# An antibody Fv against a class I SAM-dependent methyltransferase

A loop proline, set between a lysine and a pair of glycines, marked the centre of the site on this class I SAM-dependent methyltransferase from Pseudomonadota. The sequence used may be a single domain of the enzyme. All structures and binding outcomes were computed, and none was checked by experiment.

Target: MTDTKPITEHWTHVASQWIDWAGRPGHDAFWKYRDGLAAYVGRGTGRALEIGCGEGRVSRELKSLGYDVTASDAVTAMLDAARRADSAHRYVLADAASLPFAPASFDLVMAYNVLMDLDDMAAALRDARRVLKPGGLLFVS

Starting Fv: VH: QVQLQQSGAELSKPGASVKMSCKASGYTFTDFDMHWIKQRPGQGLEWIGYIDPYNDRIEYNQNFKDKATLTADKSSSTAYMELSSLTSEDSAVYYCARLAHELNYWGQGTTLTVSS VL: DIQLTQSPSSLAVSAGDNVTMSCKSSQSIPLGVFPFGYLAWYQQKPGQSPKLLIYWASDRASGVPDRFTGSGSGTDFTLTISRVQVEDLAIYYCHQVSRGSTFGGGTKLEIK

A model of the two together, with the target as the first chain:
């Protein structure tokens, strides 16, 4: 088996390169699909959580759509970049499998391109469902 | 110990308004929506709406949008519902409830009687 | 608006029987990967506030005996009570949250 680092340690190690790459317009699929995401999620005023927010590009879109956005990531450098870009209303350092929120807290939970990078995807999904309000929207990509 | 203590029974006349309360204790009031539910005698349950005390966001059942007004007072951990322009159709038991998945708790209900 | 129709409206059974009651919605309650529909079952004994039995269509609330089983998806949901006991005398309501919040009309369970 390859010598595999914990997923959090891996992203901490490459965070500066990811932040630079992710901030360039048109460089990956997010920039091409941004209008589609906005059309799917729609405008709202509810409480939104982004799990694994990275440098904040999806959180910024949610904020522009009117949501009260909490951005979370397990990597401090990612949250620092998201904060510098004014990506959300709150920034929380958190493990996706053990979110520091009460059950039924959010109208929308967003996990854009993050679940396959987690050490325990099943636990993360259970916790995402826990913090989602009854009738809330869980978006996973 | 979670408690939702509702205000006492109300007797009102048609055309009046009434404001009832739901005091929460044993948990962080701003962490959970507070729901209100109506149950007429011998009838089922009818959802009125909720208030999110975190940011005062309110959702109403369309049938109650012009009847009920929901508010919350964070300093006293108390949710309020005011019913206006009362008619005999408003005679019911009204529950407040925390409907947060397994963390589900209902107040004891407030009986409202509207009589001429 | 989503309407929930419960059937039967009432039934009477003997202790020890298995009971099935239905909750049908006028529109699909989505349980897909992205939008999750929320379907719950409540028990209301005479003179009491409702008590949660099942949430997310099939998850039992803490302290609820395993003889209570919720199932279904889309428009068709079922509550099954195996080996019904005298203390199960109640009205049972289903509850959905998606576009608004709606309760079914209830199924009254009596024990002969």
């Amino acid at each position: 088996m390859t010598d595999t680092k914990p997923i959090t340690e891996h992203w901490t190690h490459v965070a500066s390169q990811w932040i630079d790459w992710a901030g360039r317009p048109g460089h990956d699929a997010f920039w091409k699909y941004r209008d589609g995401l906005a059309a799917y999620v729609g405008r709202g005023t509810g409480r939104a959580l982004e799990i694994g927010c990275g440098e904040g590009r999806v959180s910024r879109e949610l904020k522009s759509l009117g949501y009260d956005v909490t951005a979370s990531d397990a990597v401090t450098a990612m949250l620092d970049a998201a904060r510098r870009a004014d990506s959300a209303h709150r920034y929380v350092l958190a493990d996706a499998a053990s979110l520091p929120f009460a059950p039924a807290s959010f109208d929308l939970v967003m996990a854009y391109n993050v679940l396959m990078d987690l050490d325990d995807m099943a636990a993360a999904l259970r916790d995402a469902r826990r913090v989602l309000k009854p009738g809330g929207l869980l978006f996973v990509s | 110990q979670v408690q939702l203590q509702q205000s006492g029974a109300e007797l009102s006349k048609p055309g009046a308004s009434v404001k009832m309360s739901c005091k929460a204790s044993g948990y962080t009031f701003t962490d959970f929506d507070m729901h209100w539910i109506k149950q007429r005698p011998g009838q089922g349950l009818e959802w009125i709406g909720y208030i999110d005390p975190y940011n005062d966001r309110i959702e109403y059942n369309q049938n109650f949008k012009d009847k009920a007004t929901l508010t919350a007072d964070k300093s006293s951990s108390t949710a309020y519902m005011e019913l206006s322009s009362l008619t005999s159709e408003d005679s019911a038991v009204y529950y407040c409830a925390r409907l947060a998945h397994e963390l589900n708790y209902w107040g004891q209900g407030t009986t409202l009687t509207v009589s001429s | 608006d989503i309407q929930l129709t419960q059937s039967p409206s009432s039934l009477a059974v003997s202790a020890g029987d298995n009971v099935t009651m239905s909750c049908k919605s006028s529109q699909s309650i989505p349980l897909g990967v992205f939008p999750f529909g929320y379907l719950a079952w409540y028990q209301q004994k005479p003179g009491q506030s409702p008590k949660l039995l099942i949430y997310w269509a099939s998850d039992r609330a803490s302290g609820v005996p395993d003889r209570f089983t919720g199932s279904g998806s889309g428009t068709d949901f079922t509550l099954t009570i195996s080996r019904v006991q005298v203390e199960d005398l109640a009205i049972y309501y289903c509850h959905q949250v998606s576009r608004g919040s709606t309760f079914g009309g209830g199924t009254k369970l009596e024990i002969k």

Antibody residues are labelled HC (heavy chain) or LC (light chain), and unlabelled residues belong to the target. Numbering is sequential along each chain. Each mutant was built on, and compared with, the best design so far, called the template.

## The light chain around Arg129 and Pro134

Mutant 1 changed LC Phe36, which lay against Leu132 and Leu138, to Met, and LC Asp59, salt-bridged to Arg129, to Gly. Per the model, the pair probably impaired recognition of the target. The methionine met Arg129 and Leu132 and made backbone hydrogen bonds with Gly135 and Gly136, but LC Val97 left Gly135. The glycine made no lasting contact, and the lost salt bridge may have contributed.

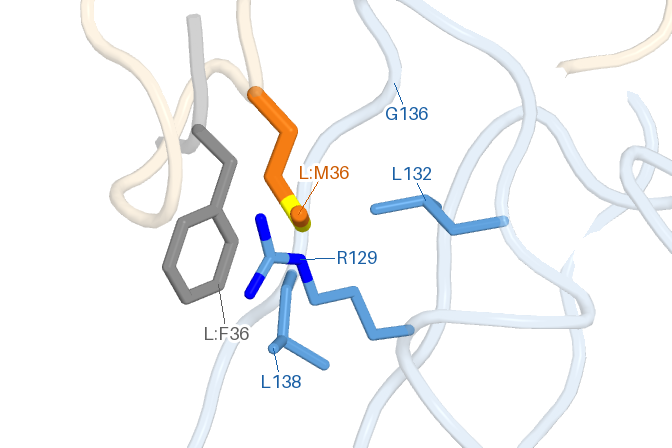
LC Phe36 to Met near Arg129, Leu132 and Leu138, with the old side chain gray, the new one orange and target residues blue. These views use one predicted model apiece and draw its polar contacts as dashes; only those that persist from model to model count as bonds in the text.

Mutant 2 combined HC Leu99 to Ile with LC Tyr38 to Trp. The leucine had grazed Pro134, and the tyrosine had rested on it. If tested, this mutant was expected to come out ahead of the template. Both contacts persisted. The broader indole plausibly covered the proline ring better, although neither mutation was isolated. Both entered the template.

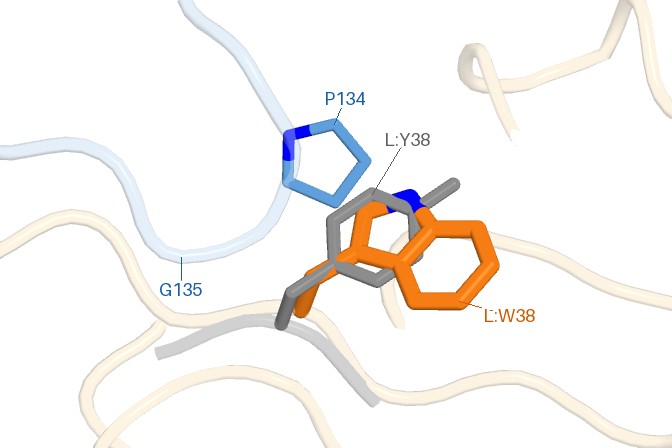
LC Tyr38 to Trp beside Pro134 and Gly135.

Mutant 3 changed LC Phe34, against Tyr40, Leu138 and Phe139, to Arg, and LC Phe36, now against Arg129 and Leu132, to Leu. Engineered into the template, the mutations roughly preserved predicted binding, and they were not kept. Both residues retained their partners, suggesting that neither ring was essential. Arginine added a hydrogen bond to Tyr40, leucine added backbone bonds to Gly135 and Gly136, and LC Asp59 paired with Arg129, all without net benefit.

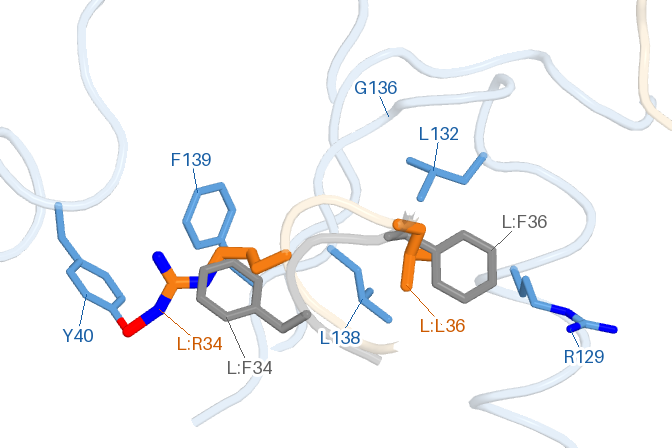
LC Phe36 to Leu and LC Phe34 to Arg among Tyr40, Arg129, Leu132 and Phe139.

Mutant 4 changed LC Trp38, on Pro134, to Leu, and LC Asp59, which had no stable partner in this template, to Glu. Under these mutations, the modelled interface became much weaker. The Fv could not be placed reliably, so new contacts were unknown. Loss of the aromatic face over Pro134 seemed the likelier cause.

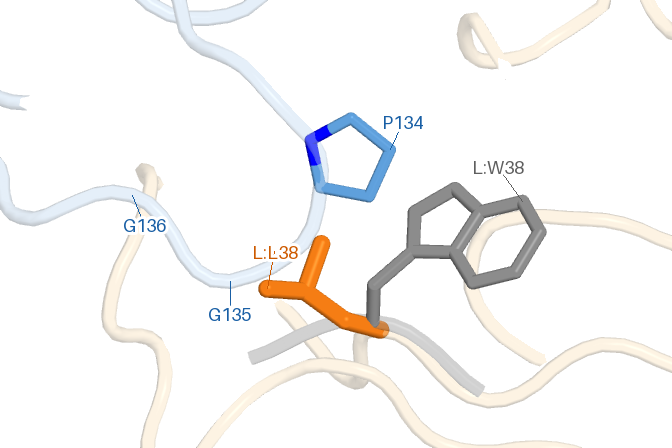
LC Trp38 to Leu, overlaid on the template pose near Pro134, Gly135 and Gly136.

## CDR-H2, CDR-H3 and the surroundings of Pro134

In mutant 5, HC Tyr54 and HC Ile99 both became Phe. The tyrosine had lain along Arg47 and Arg90, hydrogen-bonding to the latter, while the isoleucine skimmed Pro134. Overall, the pair pushed predicted binding downward. HC Phe54 kept both arginines but lacked the bonding hydroxyl, HC Phe99 only brushed Ala104 and Pro134, and LC Phe34 reached Trp18. The missing bond or the extra bulk in CDR-H3 could have been responsible.

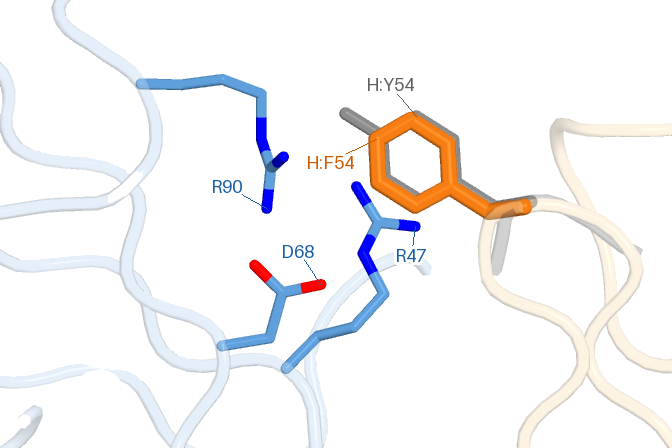
HC Tyr54 to Phe near Arg47 and Arg90, with the template overlaid on the mutant pose.

Mutant 6 changed HC Ala100, in light contact with Ala104, to Val, and LC Val97, against Pro134, to Asn. Its predicted affinity was greatly diminished relative to the template. No dependable pose emerged. A branched side chain may have crowded CDR-H3, or a small polar amide may have suited the proline poorly.

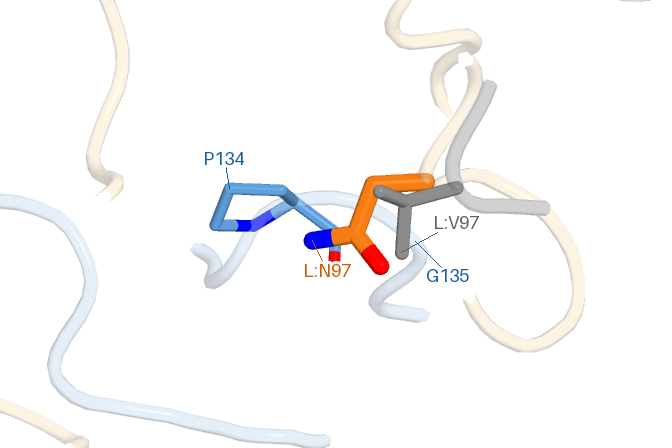
LC Val97 to Asn, overlaid on the template pose beside Pro134 and Gly135.

Mutant 7 altered the LC residues pressed against Pro134, changing LC Trp38 to Asn and LC Val97 to Leu. The model indicated that recognition was probably impaired. Both still touched the proline, the asparagine hydrogen-bonded to its backbone, and HC Asp52 paired with Arg47, while LC Phe36 lost Leu132. The added polar contacts apparently did not replace the indole surface.

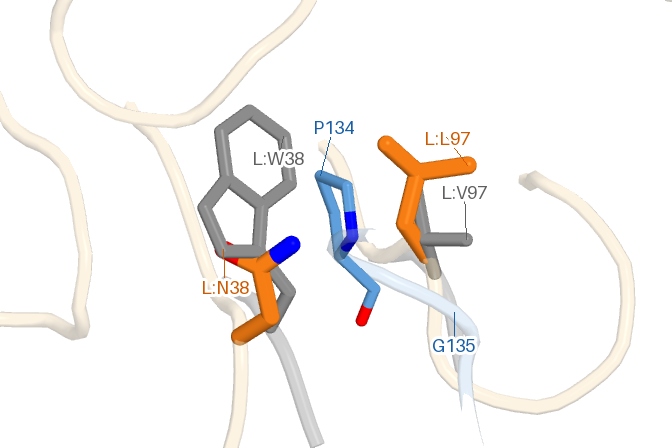
LC Val97 to Leu and LC Trp38 to Asn at Pro134 and Gly135, with the template overlaid on the mutant pose.

Mutant 8 combined HC Arg57 to Ser with HC His101 to Asp. The arginine had touched Gly46 and bridged to Asp107, despite lying near the positive Lys133. The histidine had contacted Arg130 and Pro134 and hydrogen-bonded to the backbone of Arg129, Arg130 and Leu132. In a test, the mutant would be expected to fall far behind the template. Serine held no stable contact, and aspartate merely grazed Pro103 and Arg130, probably because it could not donate to backbone carbonyls. New salt bridges from HC Asp52 to Arg47 and LC Asp59 to Arg129 did not compensate.

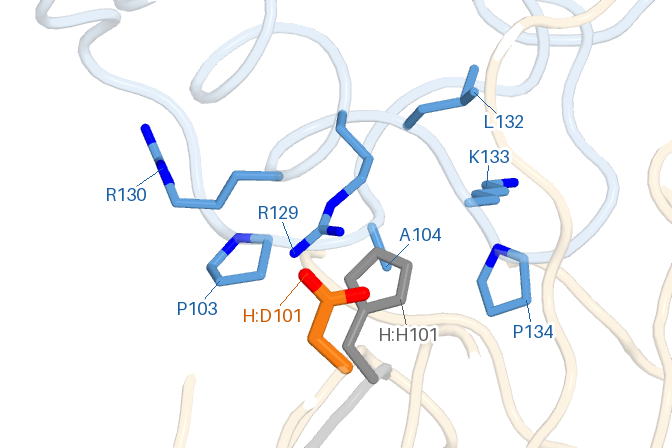
HC His101 to Asp near Arg129, Arg130, Leu132 and Pro134.

## The charged patch at Lys133

Mutant 9 changed HC Asp33, which lay against Lys133 in a salt bridge, to Leu, and HC Tyr50, at the fringe of Asp107 and Lys133, to Glu. Introduced into the template, these mutations greatly loosened modelled binding. The complex could not be predicted with confidence. Leucine could not pair with the lysine, and glutamate may have repelled Asp107.

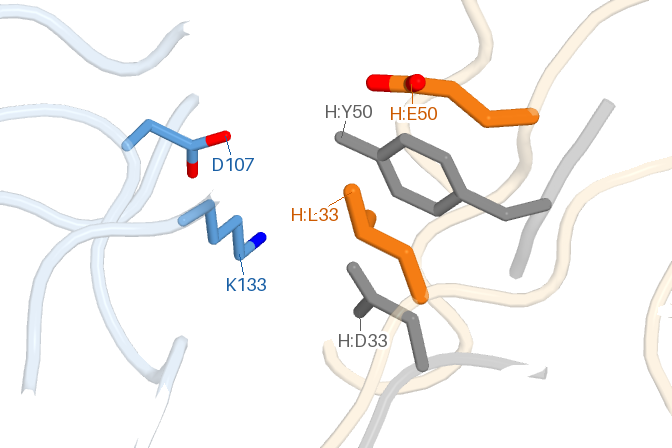
HC Asp33 to Leu and HC Tyr50 to Glu beside Asp107 and Lys133.

Mutant 10 changed HC Asp52, also bridged to Lys133, to Trp, and LC Trp38, on Pro134, to Phe. With these mutations, the predicted interface became far weaker. The pose was again uncertain. Losing a countercharge and reducing the cover over the proline were both plausible causes.

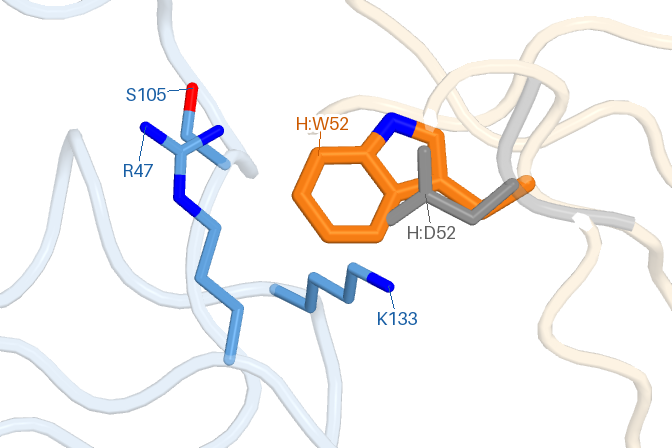
HC Asp52 to Trp near Arg47, Ser105 and Lys133.

Mutant 11 again changed HC Asp33, the partner of Lys133, to Leu, together with HC Asn55, which skirted Arg47 and Asp68, to Trp. The pair drove computed binding sharply downward. No trustworthy pose was obtained. The mutation shared with mutant 9 pointed to the lost salt bridge, though it was never examined alone.

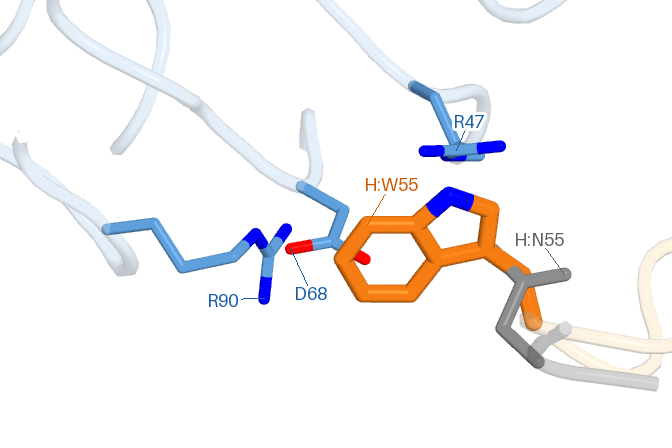
HC Asn55 to Trp, overlaid on the template pose near Arg47, Asp68 and Arg90.

## Gly135, the following strand and the rim

Mutant 12 changed LC Phe34, against Tyr40, Leu138 and Phe139, to Trp, and LC Val97, on Pro134, to Gly. Predicted affinity was diminished relative to the template. The tryptophan settled on Leu125 and Leu138, and LC Phe36 lost Leu132. Glycine made a backbone hydrogen bond with Gly135 but had no side chain to offer Pro134, which may have cost more than the bond returned.

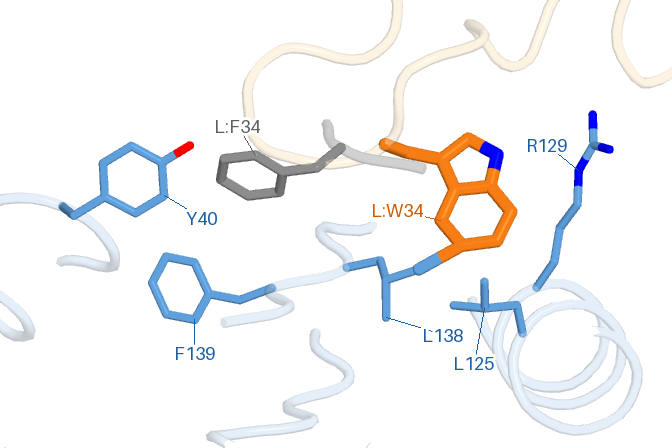
LC Phe34 to Trp among Tyr40, Leu125, Leu138 and Phe139.

Mutant 13 changed HC Tyr50, marginally touching Asp107 and Lys133, to Arg, and LC Val97, on Pro134, to His. Per the model, recognition was probably enhanced. Arginine hydrogen-bonded to the Pro134 backbone, while histidine lay against Pro134 and Gly135 and formed a backbone bond with Gly135. HC Tyr54 no longer leaned on Arg90. Gripping the loop from both chains may have explained the gain, and both mutations entered the template.

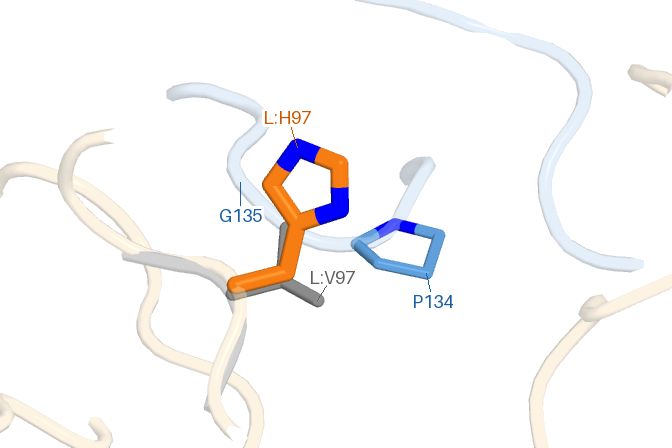
LC Val97 to His at Pro134 and Gly135, with the preceding template overlaid on the mutant pose.

Mutant 14 changed HC Ala100, just reaching Pro103 and Ala104, to Val, and LC Val33, backbone-bonded to Leu138, to Arg. If tested, it was expected to trail the template. Valine pressed on Pro103 and Ala104, and arginine traded the Leu138 bond for contact with Tyr40. LC Phe34 and LC Pro35 gained Leu137 and Leu138, respectively. However, HC Asp31 left Ala102, HC Leu103 left Pro103, HC His101 lost its Arg129 bond, and HC Asp33 approached the like-charged Asp107. The heavy chain appeared to have been displaced.

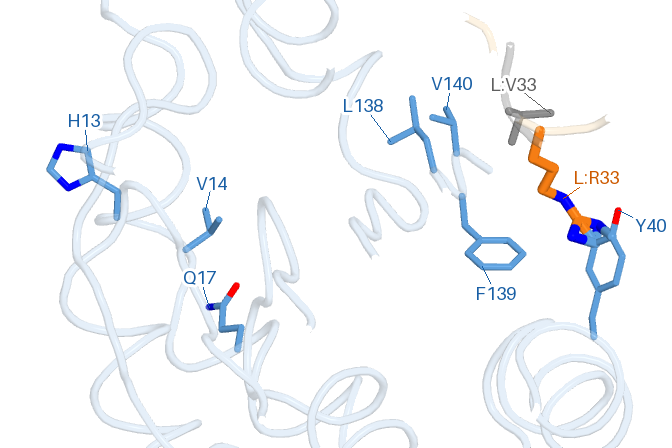
LC Val33 to Arg near Tyr40, Leu138 and Phe139.

Mutant 15 changed HC Tyr54, against Arg47 and hydrogen-bonded to Arg90, to Val, and LC Phe36, on Arg129, to Met. In the template, the mutations approximately preserved predicted binding, and they were not kept. Valine retained only Arg47, while methionine spanned Arg129, Leu132 and Leu138. Either the Arg90 bond mattered little or the wider methionine contact offset its loss.

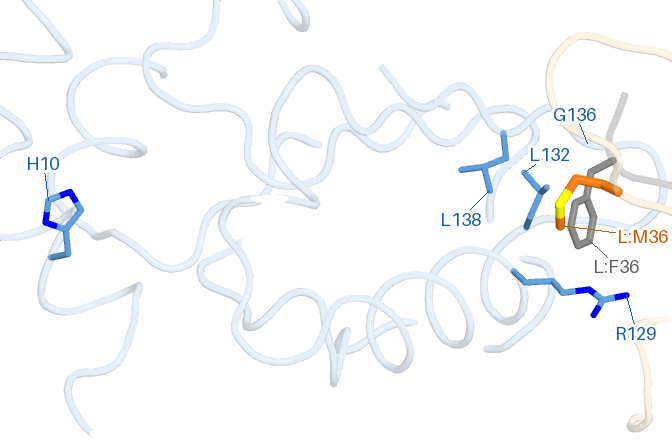
LC Phe36 to Met near Arg129, Leu132 and Leu138.

## The complete interface

Mutant 13 was the best design overall, with a confidently modelled interface and predicted binding far better than at the start. It carried HC Tyr50 to Arg, HC Leu99 to Ile, LC Tyr38 to Trp and LC Val97 to His.

Final Fv: VH: QVQLQQSGAELSKPGASVKMSCKASGYTFTDFDMHWIKQRPGQGLEWIGRIDPYNDRIEYNQNFKDKATLTADKSSSTAYMELSSLTSEDSAVYYCARIAHELNYWGQGTTLTVSS VL: DIQLTQSPSSLAVSAGDNVTMSCKSSQSIPLGVFPFGWLAWYQQKPGQSPKLLIYWASDRASGVPDRFTGSGSGTDFTLTISRVQVEDLAIYYCHQHSRGSTFGGGTKLEIK

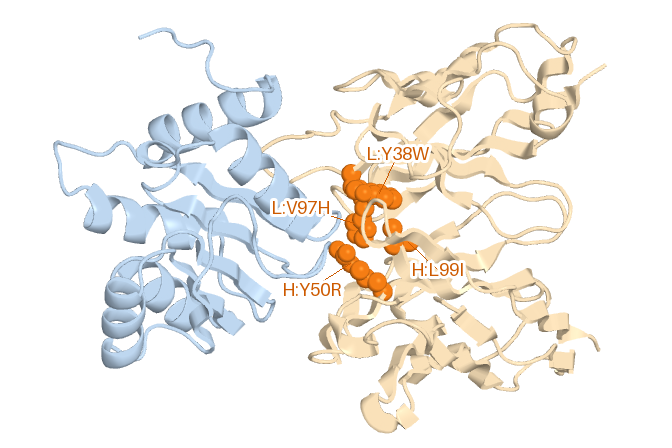
The final complex, with the target pale blue, the Fv pale orange and side chains that differ from the start as orange spheres.

Because mutations came in pairs, individual preferences remained inferences. The predictions favored enclosing Pro134 and Gly135 with a broad aromatic at LC 38, histidine at LC 97 and a long hydrogen-bond donor at HC 50. They also favored carboxylates at HC 33 and HC 52 for Lys133, arginine at HC 57 for Asp107, and histidine at HC 101 for the backbone of Arg129, Arg130 and Leu132. Isoleucine at HC 99, a small residue at HC 100 and the LC Val33 backbone bond to Leu138 accompanied the best result, while LC 36 tolerated several nonpolar side chains. The predictions argued against shrinking LC Trp38, replacing the partners of Lys133 with hydrophobic residues, and giving up close cover of the proline for an extra hydrogen bond.